# Mutational analysis of an antibody Fv against an HxlR family regulator

The target was a bacterial transcriptional regulator of the HxlR family.

Target sequence: MEQKMTFEQAKSCPIQFVLAMTDTLNVISGKWKLQIIGALLFGKSRRFTEIQRTMPKITPRMLSKELKELELNGIVKRTVHDSTPVLVEYELTESARQLQEVMDSMIQWGISHREEAKREIALEKLAV

Starting Fv, numbered sequentially along each chain: VH: EVQLVESGGGLVQPGGSLRLSCAASGFTFITSIMNWVRQAPGKGLEWVGEIRAKMAGSTTHYAESVKGRFTISRDDSKNSLYLQMNSLKTEDTAVYYCARLKQYIESSGRSYYVIDPWGQGTTVTVSS VL: DIVMTQTPLSLSVTPGQPASISCKSSQSFSSSSSLRYINWVLQKPGQSPQRLIYEVSNRASGVPDRFSGSGSGTDFTLKISRVEAEDVGVYYCMQSLRTTTFGQGTKLEIK

Modelled complex:
Amino acid sequence: MEQKMTFEQAKSCPIQFVLAMTDTLNVISGKWKLQIIGALLFGKSRRFTEIQRTMPKITPRMLSKELKELELNGIVKRTVHDSTPVLVEYELTESARQLQEVMDSMIQWGISHREEAKREIALEKLAV
Amino acid sequence: EVQLVESGGGLVQPGGSLRLSCAASGFTFITSIMNWVRQAPGKGLEWVGEIRAKMAGSTTHYAESVKGRFTISRDDSKNSLYLQMNSLKTEDTAVYYCARLKQYIESSGRSYYVIDPWGQGTTVTVSS
Amino acid sequence: DIVMTQTPLSLSVTPGQPASISCKSSQSFSSSSSLRYINWVLQKPGQSPQRLIYEVSNRASGVPDRFSGSGSGTDFTLKISRVEAEDVGVYYCMQSLRTTTFGQGTKLEIK
Repeated sequence: MEQKMTFEQAKSCPIQFVLAMTDTLNVISGKWKLQIIGALLFGKSRRFTEIQRTMPKITPRMLSKELKELELNGIVKRTVHDSTPVLVEYELTESARQLQEVMDSMIQWGISHREEAKREIALEKLAV
Repeated sequence: EVQLVESGGGLVQPGGSLRLSCAASGFTFITSIMNWVRQAPGKGLEWVGEIRAKMAGSTTHYAESVKGRFTISRDDSKNSLYLQMNSLKTEDTAVYYCARLKQYIESSGRSYYVIDPWGQGTTVTVSS
Repeated sequence: DIVMTQTPLSLSVTPGQPASISCKSSQSFSSSSSLRYINWVLQKPGQSPQRLIYEVSNRASGVPDRFSGSGSGTDFTLKISRVEAEDVGVYYCMQSLRTTTFGQGTKLEIK
């Protein structure tokens, strides 16, 4: 369904702002989805095994489930090549690539937050 | 301003080791794919290897000519890229460049990759 | 690895005349998912390489409109409609689909 509401319009309407956030979370939240998106966005990972290598603790069954959910939500495109052996590749859809700025902002905030936490710990040790 | 500055080049004997550094500024290093590219005297460009973003597991890939001898690493807290060169051969004599592979994403979600910027290069000479 | 093969390896061109450089890949690049990785870079004498053409045919910022790129599949071409003295250098095609490889380079000189 195509939405005609701009970001500025959503920002000024509390109900539409919450619905936009909820729609985003329904698609990308969970233990693994953002890591899979990041691997495809920042790493050029395309094959199942290449994606799995970026997340050593994920099982193949869980990765397969997560990729299927992302595909159904229009985030990931799965391509099966008619070759010997059969080749399956994954990539982000054009819509999903727009998440790059969201991911960049989240990462930048996370780095800043971690460095502040480290500084507080170091200062507490000196204060004794 | 986006910059890359290589350092650590010098003269080393065959079989020796050397570590190159590349300092990055003006862009988000932790989400970037970084590359080493070398150029032997009077020769063309030869890709040495890459290291992908942290969210892609910082996975590395190497040209066959250096695999097993060279190791690429990154320190995202210092915005720095490294190339550890072991078991050096005279054929490794070159100017070594660091370079960023950046994904640009248009408003439509269409994307493309550009290798930019390049550093000024640091010279490695391997001779007896 | 994907091999990129350039021809010719050297060009000597009278100013104002056209130049054309061919690049052939060992693997086909025929979809938008793969063509986004096909670039050309230029290395002017004594300088580091610099971006020239991205995604086969798009000029990087500051590149004059006398430069054009084209191609798909295994065949890619860089053309300069009217060579100028400032165009001297070595031109490389390249791909970054999985790993990165460069062509051998084409040295452009003024005759």

All structures and outcomes were computational predictions, and none was confirmed by experiment.

## 1. Heavy S108Y and R110Y

Heavy S108Y and R110Y together greatly reduced predicted binding relative to the starting Fv, the initial template. Both CDR-H3 residues had lain at the edge of the interface, S108 grazing target E94 and Q98, and R110 grazing E94. The variant could not be placed reliably on the target. The aromatic rings may have crowded this edge, but their effects were not separated.

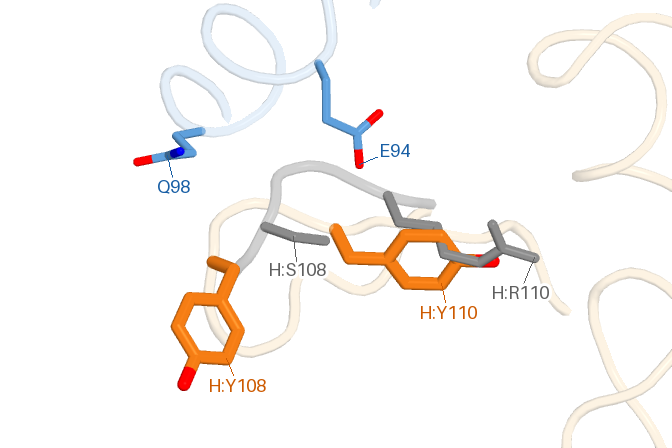
Heavy S108Y and R110Y near target E94 and Q98, with old side chains in gray, new ones in orange and target residues in blue. These views use one predicted model apiece and draw its polar contacts as dashes; the description keeps to bonds found in a majority of the models.

## 2. Light Y37W

Light Y37W left predicted binding essentially unchanged, and the template was kept. In CDR-L1, tryptophan lay against target K44 as tyrosine had. Heavy Q103 moved its hydrogen bond from the target L41 backbone to Q100, and heavy I105 gained contact with target Q98. These gains may have been offset as heavy L101 lost its packing against K44 and heavy S107 its backbone hydrogen bond to Q98.

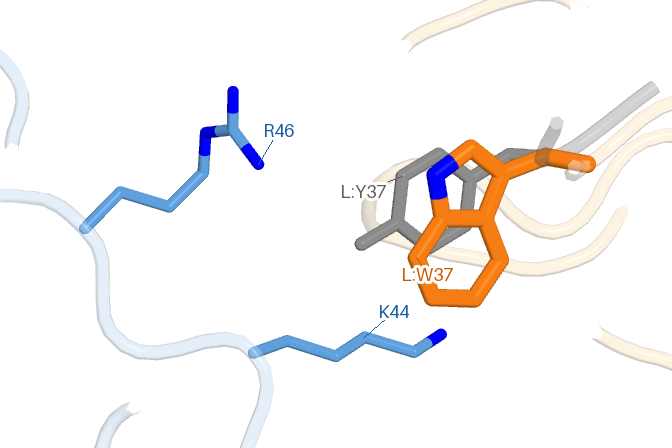
Light Y37W with target K44 and R46.

## 3. Light S96V

With light S96V, predicted affinity fell. This CDR-L3 position hydrogen-bonded to target K44 through its backbone, and valine preserved the bond, but light Y37 no longer rested against K44. The branched, nonpolar side chain may have disturbed the residues surrounding the lysine.

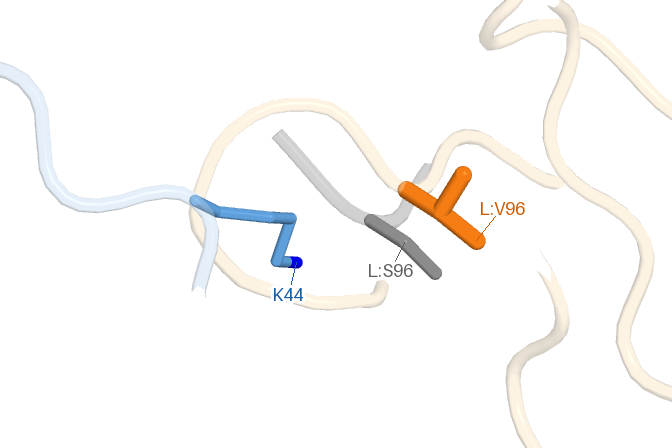
Light S96V with target K44.

## 4. Light R98H

Predicted binding was about the same with light R98H, which was not adopted. The CDR-L3 arginine had formed salt bridges with target E50 and E89 while lying close to the like charges of target R46 and R47. Histidine gave up both the attraction and the repulsion, which plausibly cancelled. It kept the backbone hydrogen bond to target K44 and hydrogen-bonded to R46, as now did light Y37 and the light L97 backbone.

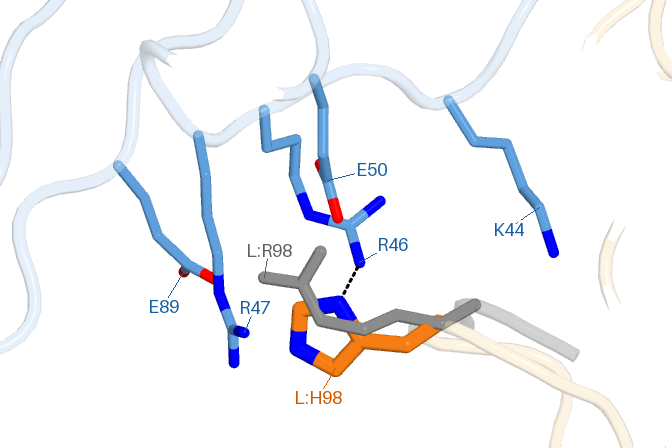
Light R98H among target K44, R46, R47, E50 and E89.

## 5. Heavy M55S

The heavy M55S variant was a poorer predicted binder. Methionine had reached from CDR-H2 onto a nonpolar patch formed by target G38, F42 and M103. Serine stayed against G38 and hydrogen-bonded to its backbone, but lost F42 and M103. The polar bond apparently did not repay the lost hydrophobic contact.

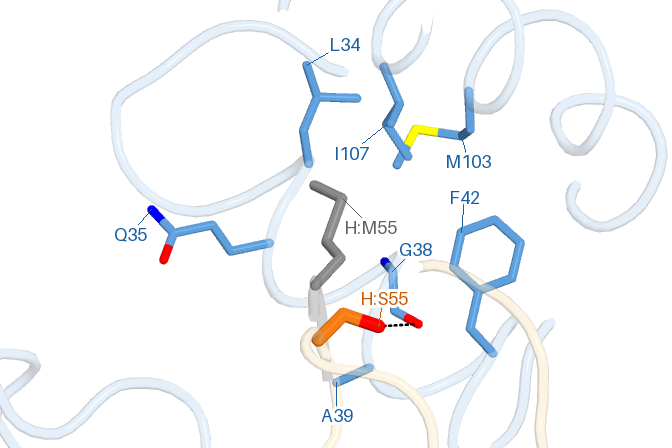
Heavy M55S with the target surface around G38, F42 and M103.

## 6. Heavy A53I and M55Y

Combining heavy A53I with M55Y made predicted affinity fall sharply. In the template, both CDR-H2 residues touched target F42, and M55 also met G38 and M103. No dependable binding mode emerged for the variant. Larger side chains may have overfilled the space around F42, although this pair alone could not show which was responsible.

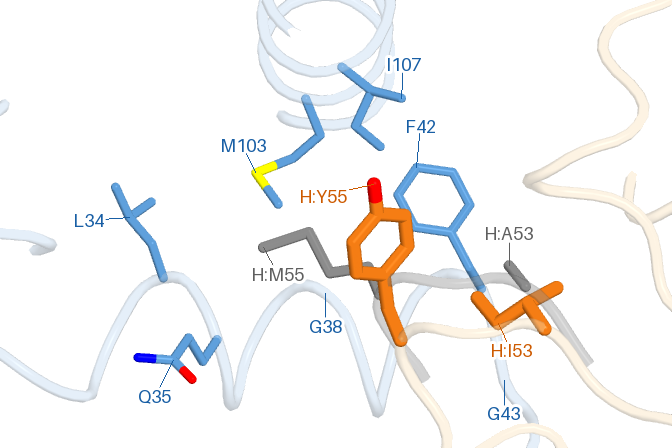
Heavy A53I and M55Y with target residues including G38, F42 and M103.

## 7. Heavy K54P and E106S

Heavy K54P and E106S together improved predicted binding, and the variant became the template. Neither position, in CDR-H2 and CDR-H3 respectively, made lasting contact with the target before or after mutation. Nearby, heavy A53 gained a backbone-to-backbone hydrogen bond with target F42, and heavy Q103 exchanged its bond to the target L41 backbone for bonds to the backbone and side chain of target R97. Heavy I105 lost contact with target Q100, and heavy S107 its bond to target Q98.

The benefit was presumably indirect. Proline restricts the backbone and might have settled the adjacent A53, but neither mutation was tested alone.

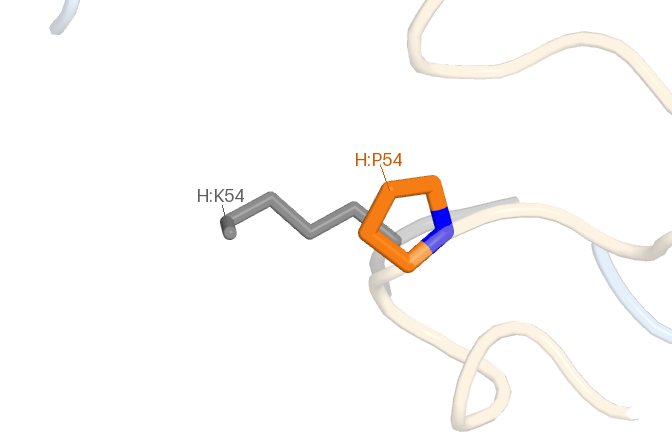
Heavy K54P, with no target residue near enough to be drawn.

## 8. Light Y37W

On the new template, light Y37W gave a better predicted binder and was carried forward. Tryptophan again took the place of tyrosine against target K44, and heavy L101 again lost its packing there. The broader ring may cover the lysine's aliphatic stem more fully, but the contacts did not explain why this helped here and not in variant 2. Its value evidently depended on the heavy-chain background.

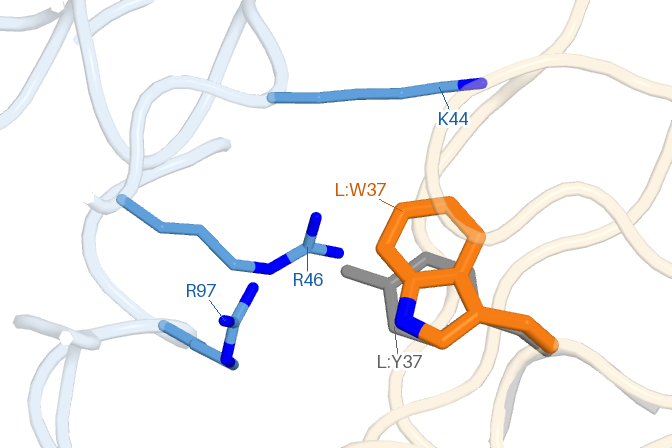
Light Y37W with target K44, R46 and R97.

## 9. Light R98E

The charge reversal light R98E made no appreciable difference to predicted binding, so arginine remained. Glutamate formed a salt bridge with target R46 but faced the like charges of target E50 and E89, the arginine's former partners. The backbone hydrogen bond to target K44 persisted. As with histidine, this mixed-charge surface appeared to offer no net advantage to the new side chain.

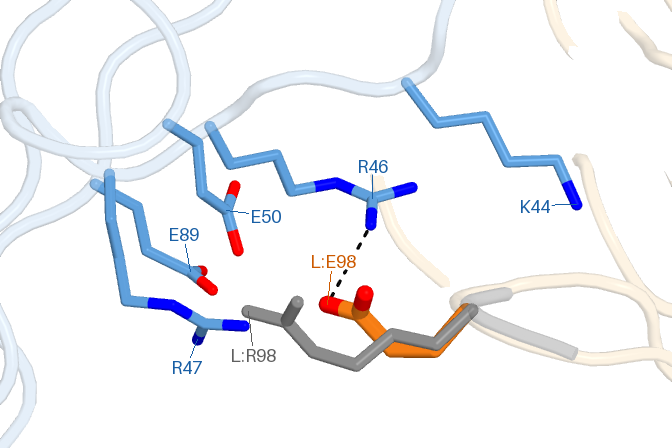
Light R98E among target K44, R46, R47, E50 and E89.

## 10. Heavy E50S

Predicted binding was greatly reduced by heavy E50S. The CDR-H2 glutamate had formed a salt bridge with target K44, and with serine the complex had no reliable arrangement. Because several binder residues closed around K44, its positive charge probably needed a counter-charge that a short, neutral side chain could not supply.

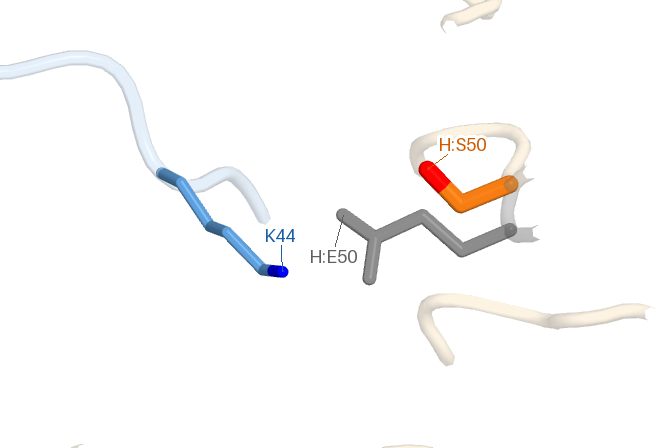
Heavy E50S with target K44.

## 11. Heavy E50Q and I105E

The variant carrying heavy E50Q and I105E was a far poorer predicted binder. Glutamine kept the size of E50 without the charge that paired with target K44. I105E put a charge in CDR-H3 where isoleucine had lain against target R97 and Q98. The resulting pose was too uncertain to assign contacts. Loss of the salt bridge would agree with variant 10, although I105E may also have contributed.

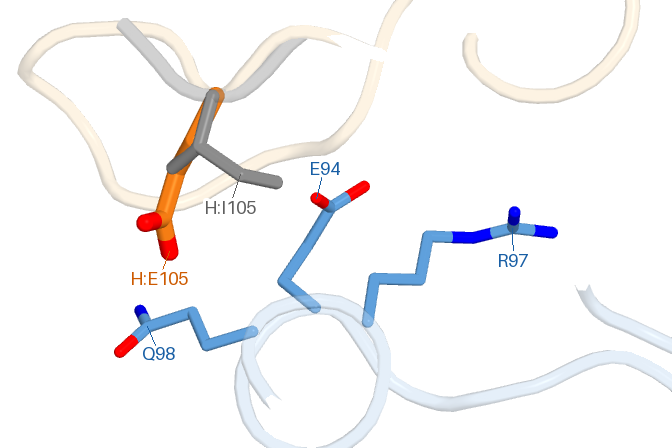
Heavy I105E near target E94, R97 and Q98, with the variant superimposed on the template's pose.

## 12. Heavy R52Y

With heavy R52Y, predicted affinity rose, and the mutation joined the template. The CDR-H2 arginine had lain against target G43 and K44, bringing its positive charge close to the lysine. Tyrosine preserved that packing and hydrogen-bonded to the K44 backbone, so relief of repulsion without loss of contact was a likely explanation.

Nonpolar contact also spread: heavy I30 met target I111, heavy T31 met target I107, and heavy M55 reached target L34. Light R98 lost its salt bridge to target E50.

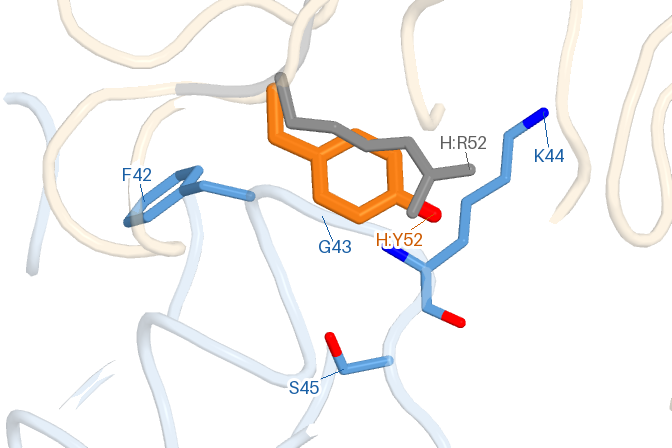
Heavy R52Y beside target F42, G43, K44 and S45.

## 13. Heavy A53I

Heavy A53I alone caused a large fall in predicted affinity. Alanine had sat against target F42, with a hydrogen bond joining their backbones, whereas the isoleucine variant found no convincing position on the target. Such a close approach probably left no room for a branched side chain. This mutation may also have been enough to account for variant 6, although the template differed.

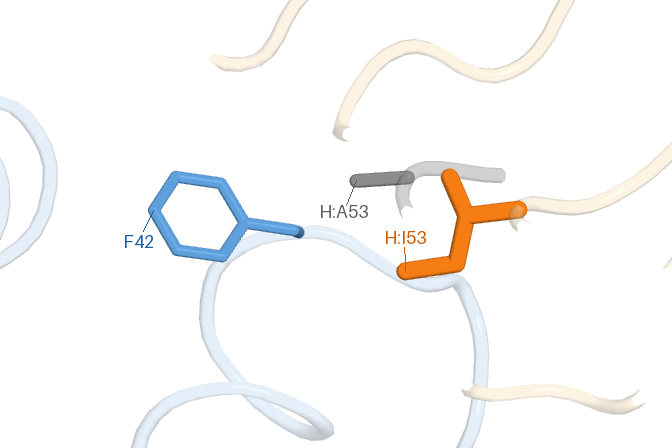
Heavy A53I with target F42.

## 14. Heavy L101E

Heavy L101E reduced predicted binding. The CDR-H3 leucine had only brushed target K44, while glutamate formed a salt bridge with it. Heavy Y113 also gained packing against K44 and hydrogen bonds to target R46 and the G43 backbone.

On the target's helices, however, heavy I30 lost contact with I111, and hydrogen bonds from heavy T31 to D104 and from heavy Q103 to the R97 backbone disappeared. With K44 already paired to heavy E50, another carboxylate may have added too little to cover these losses.

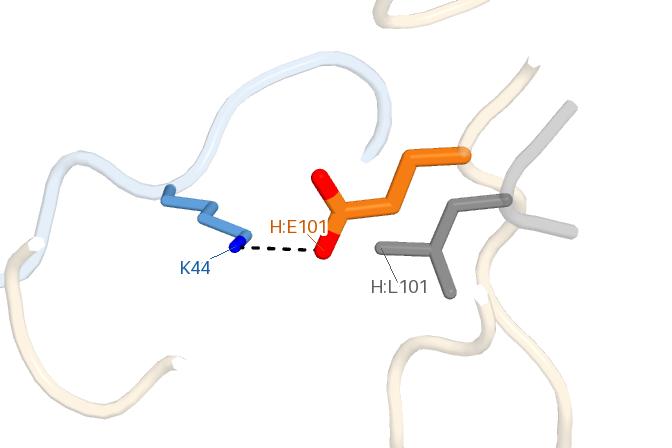
Heavy L101E with target K44.

## 15. Heavy T31F

The heavy T31F mutation produced a poorer predicted binder. Phenylalanine retained the CDR-H1 threonine's contacts with target F42 and I107 but could not hydrogen-bond to target D104. Packing of heavy M55 against target L34 and of heavy Y113 against target R97 was also lost. This partly polar site seemed to suit a compact side chain bearing both a methyl and a hydroxyl group.

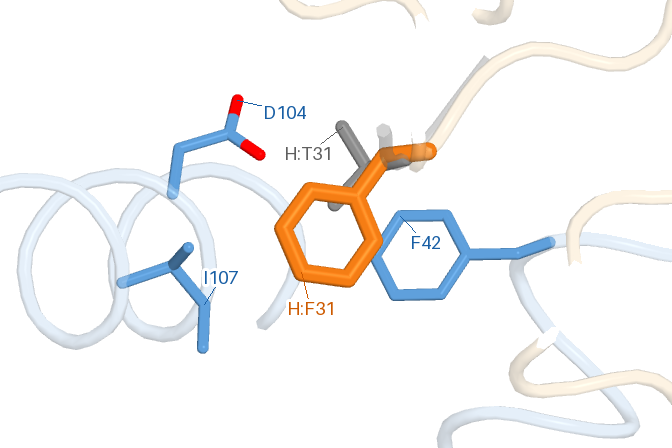
Heavy T31F with target F42, D104 and I107.

## 16. Heavy R110N

After heavy R110N, predicted binding was effectively unchanged, and the template was kept. Both side chains made only glancing contact with target E94. Heavy Q103 gained a hydrogen bond to target Q100, while heavy T31 lost contact with target I107. The positive charge at this peripheral CDR-H3 position appeared dispensable, making its loss an unlikely explanation for variant 1.

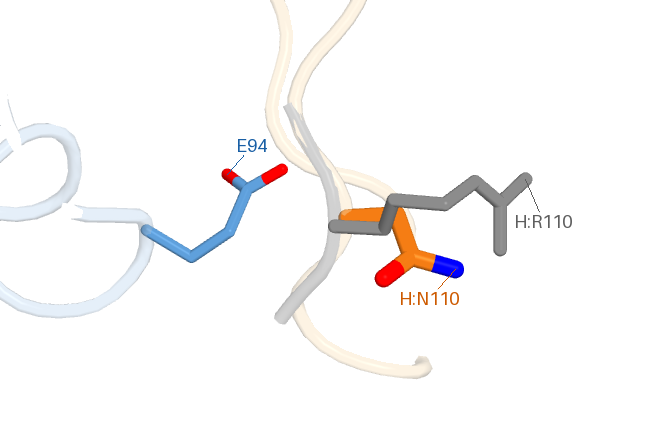
Heavy R110N with target E94.

## Final design

The best design was variant 12, which carried heavy R52Y, K54P and E106S and light Y37W. It was a far better predicted binder than the starting Fv, and its interface was modelled with confidence.

Final Fv: VH: EVQLVESGGGLVQPGGSLRLSCAASGFTFITSIMNWVRQAPGKGLEWVGEIYAPMAGSTTHYAESVKGRFTISRDDSKNSLYLQMNSLKTEDTAVYYCARLKQYISSSGRSYYVIDPWGQGTTVTVSS VL: DIVMTQTPLSLSVTPGQPASISCKSSQSFSSSSSLRWINWVLQKPGQSPQRLIYEVSNRASGVPDRFSGSGSGTDFTLKISRVEAEDVGVYYCMQSLRTTTFGQGTKLEIK

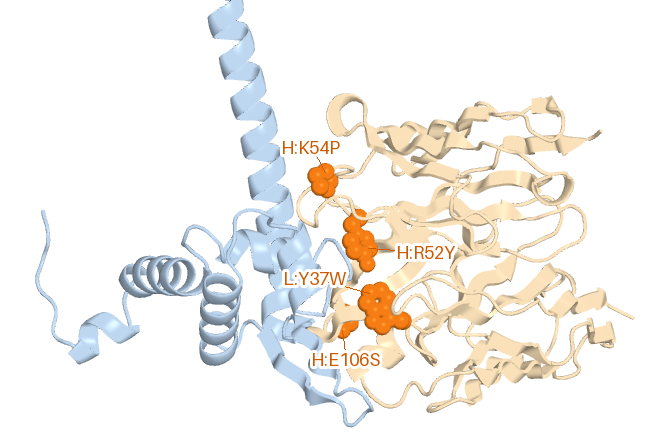
The final complex, with the target in pale blue, the binder in pale orange and side chains that differ from the start as orange spheres.

## What the predictions favored

The predictions favored a binder that enclosed target K44 and balanced its charge. Glutamate at heavy 50 supplied the salt bridge, uncharged aromatic residues at heavy 52 and light 37 lay against the lysine, and the backbones of light S96 and R98 hydrogen-bonded to it. Tryptophan at light 37 helped only after heavy K54P and E106S, which themselves made no steady contact.

Around target F42, the preferred side chains were a small one at heavy 53, a long, flexible, nonpolar one at heavy 55, and threonine at heavy 31, which also reached target D104. In the final model, heavy Q103, I105, S111 and Y113 gathered around target R97, although none was mutated alone. Light 98 and heavy 110 tolerated polar replacements without gain.

The changes to avoid were neutralizing heavy E50, enlarging heavy A53 or T31, shortening heavy M55 to serine, placing valine at light 96, and introducing tyrosines at heavy 108 and 110 together. A new hydrogen bond or salt bridge, as in heavy M55S and L101E, did not raise predicted affinity when it came at the cost of established contacts.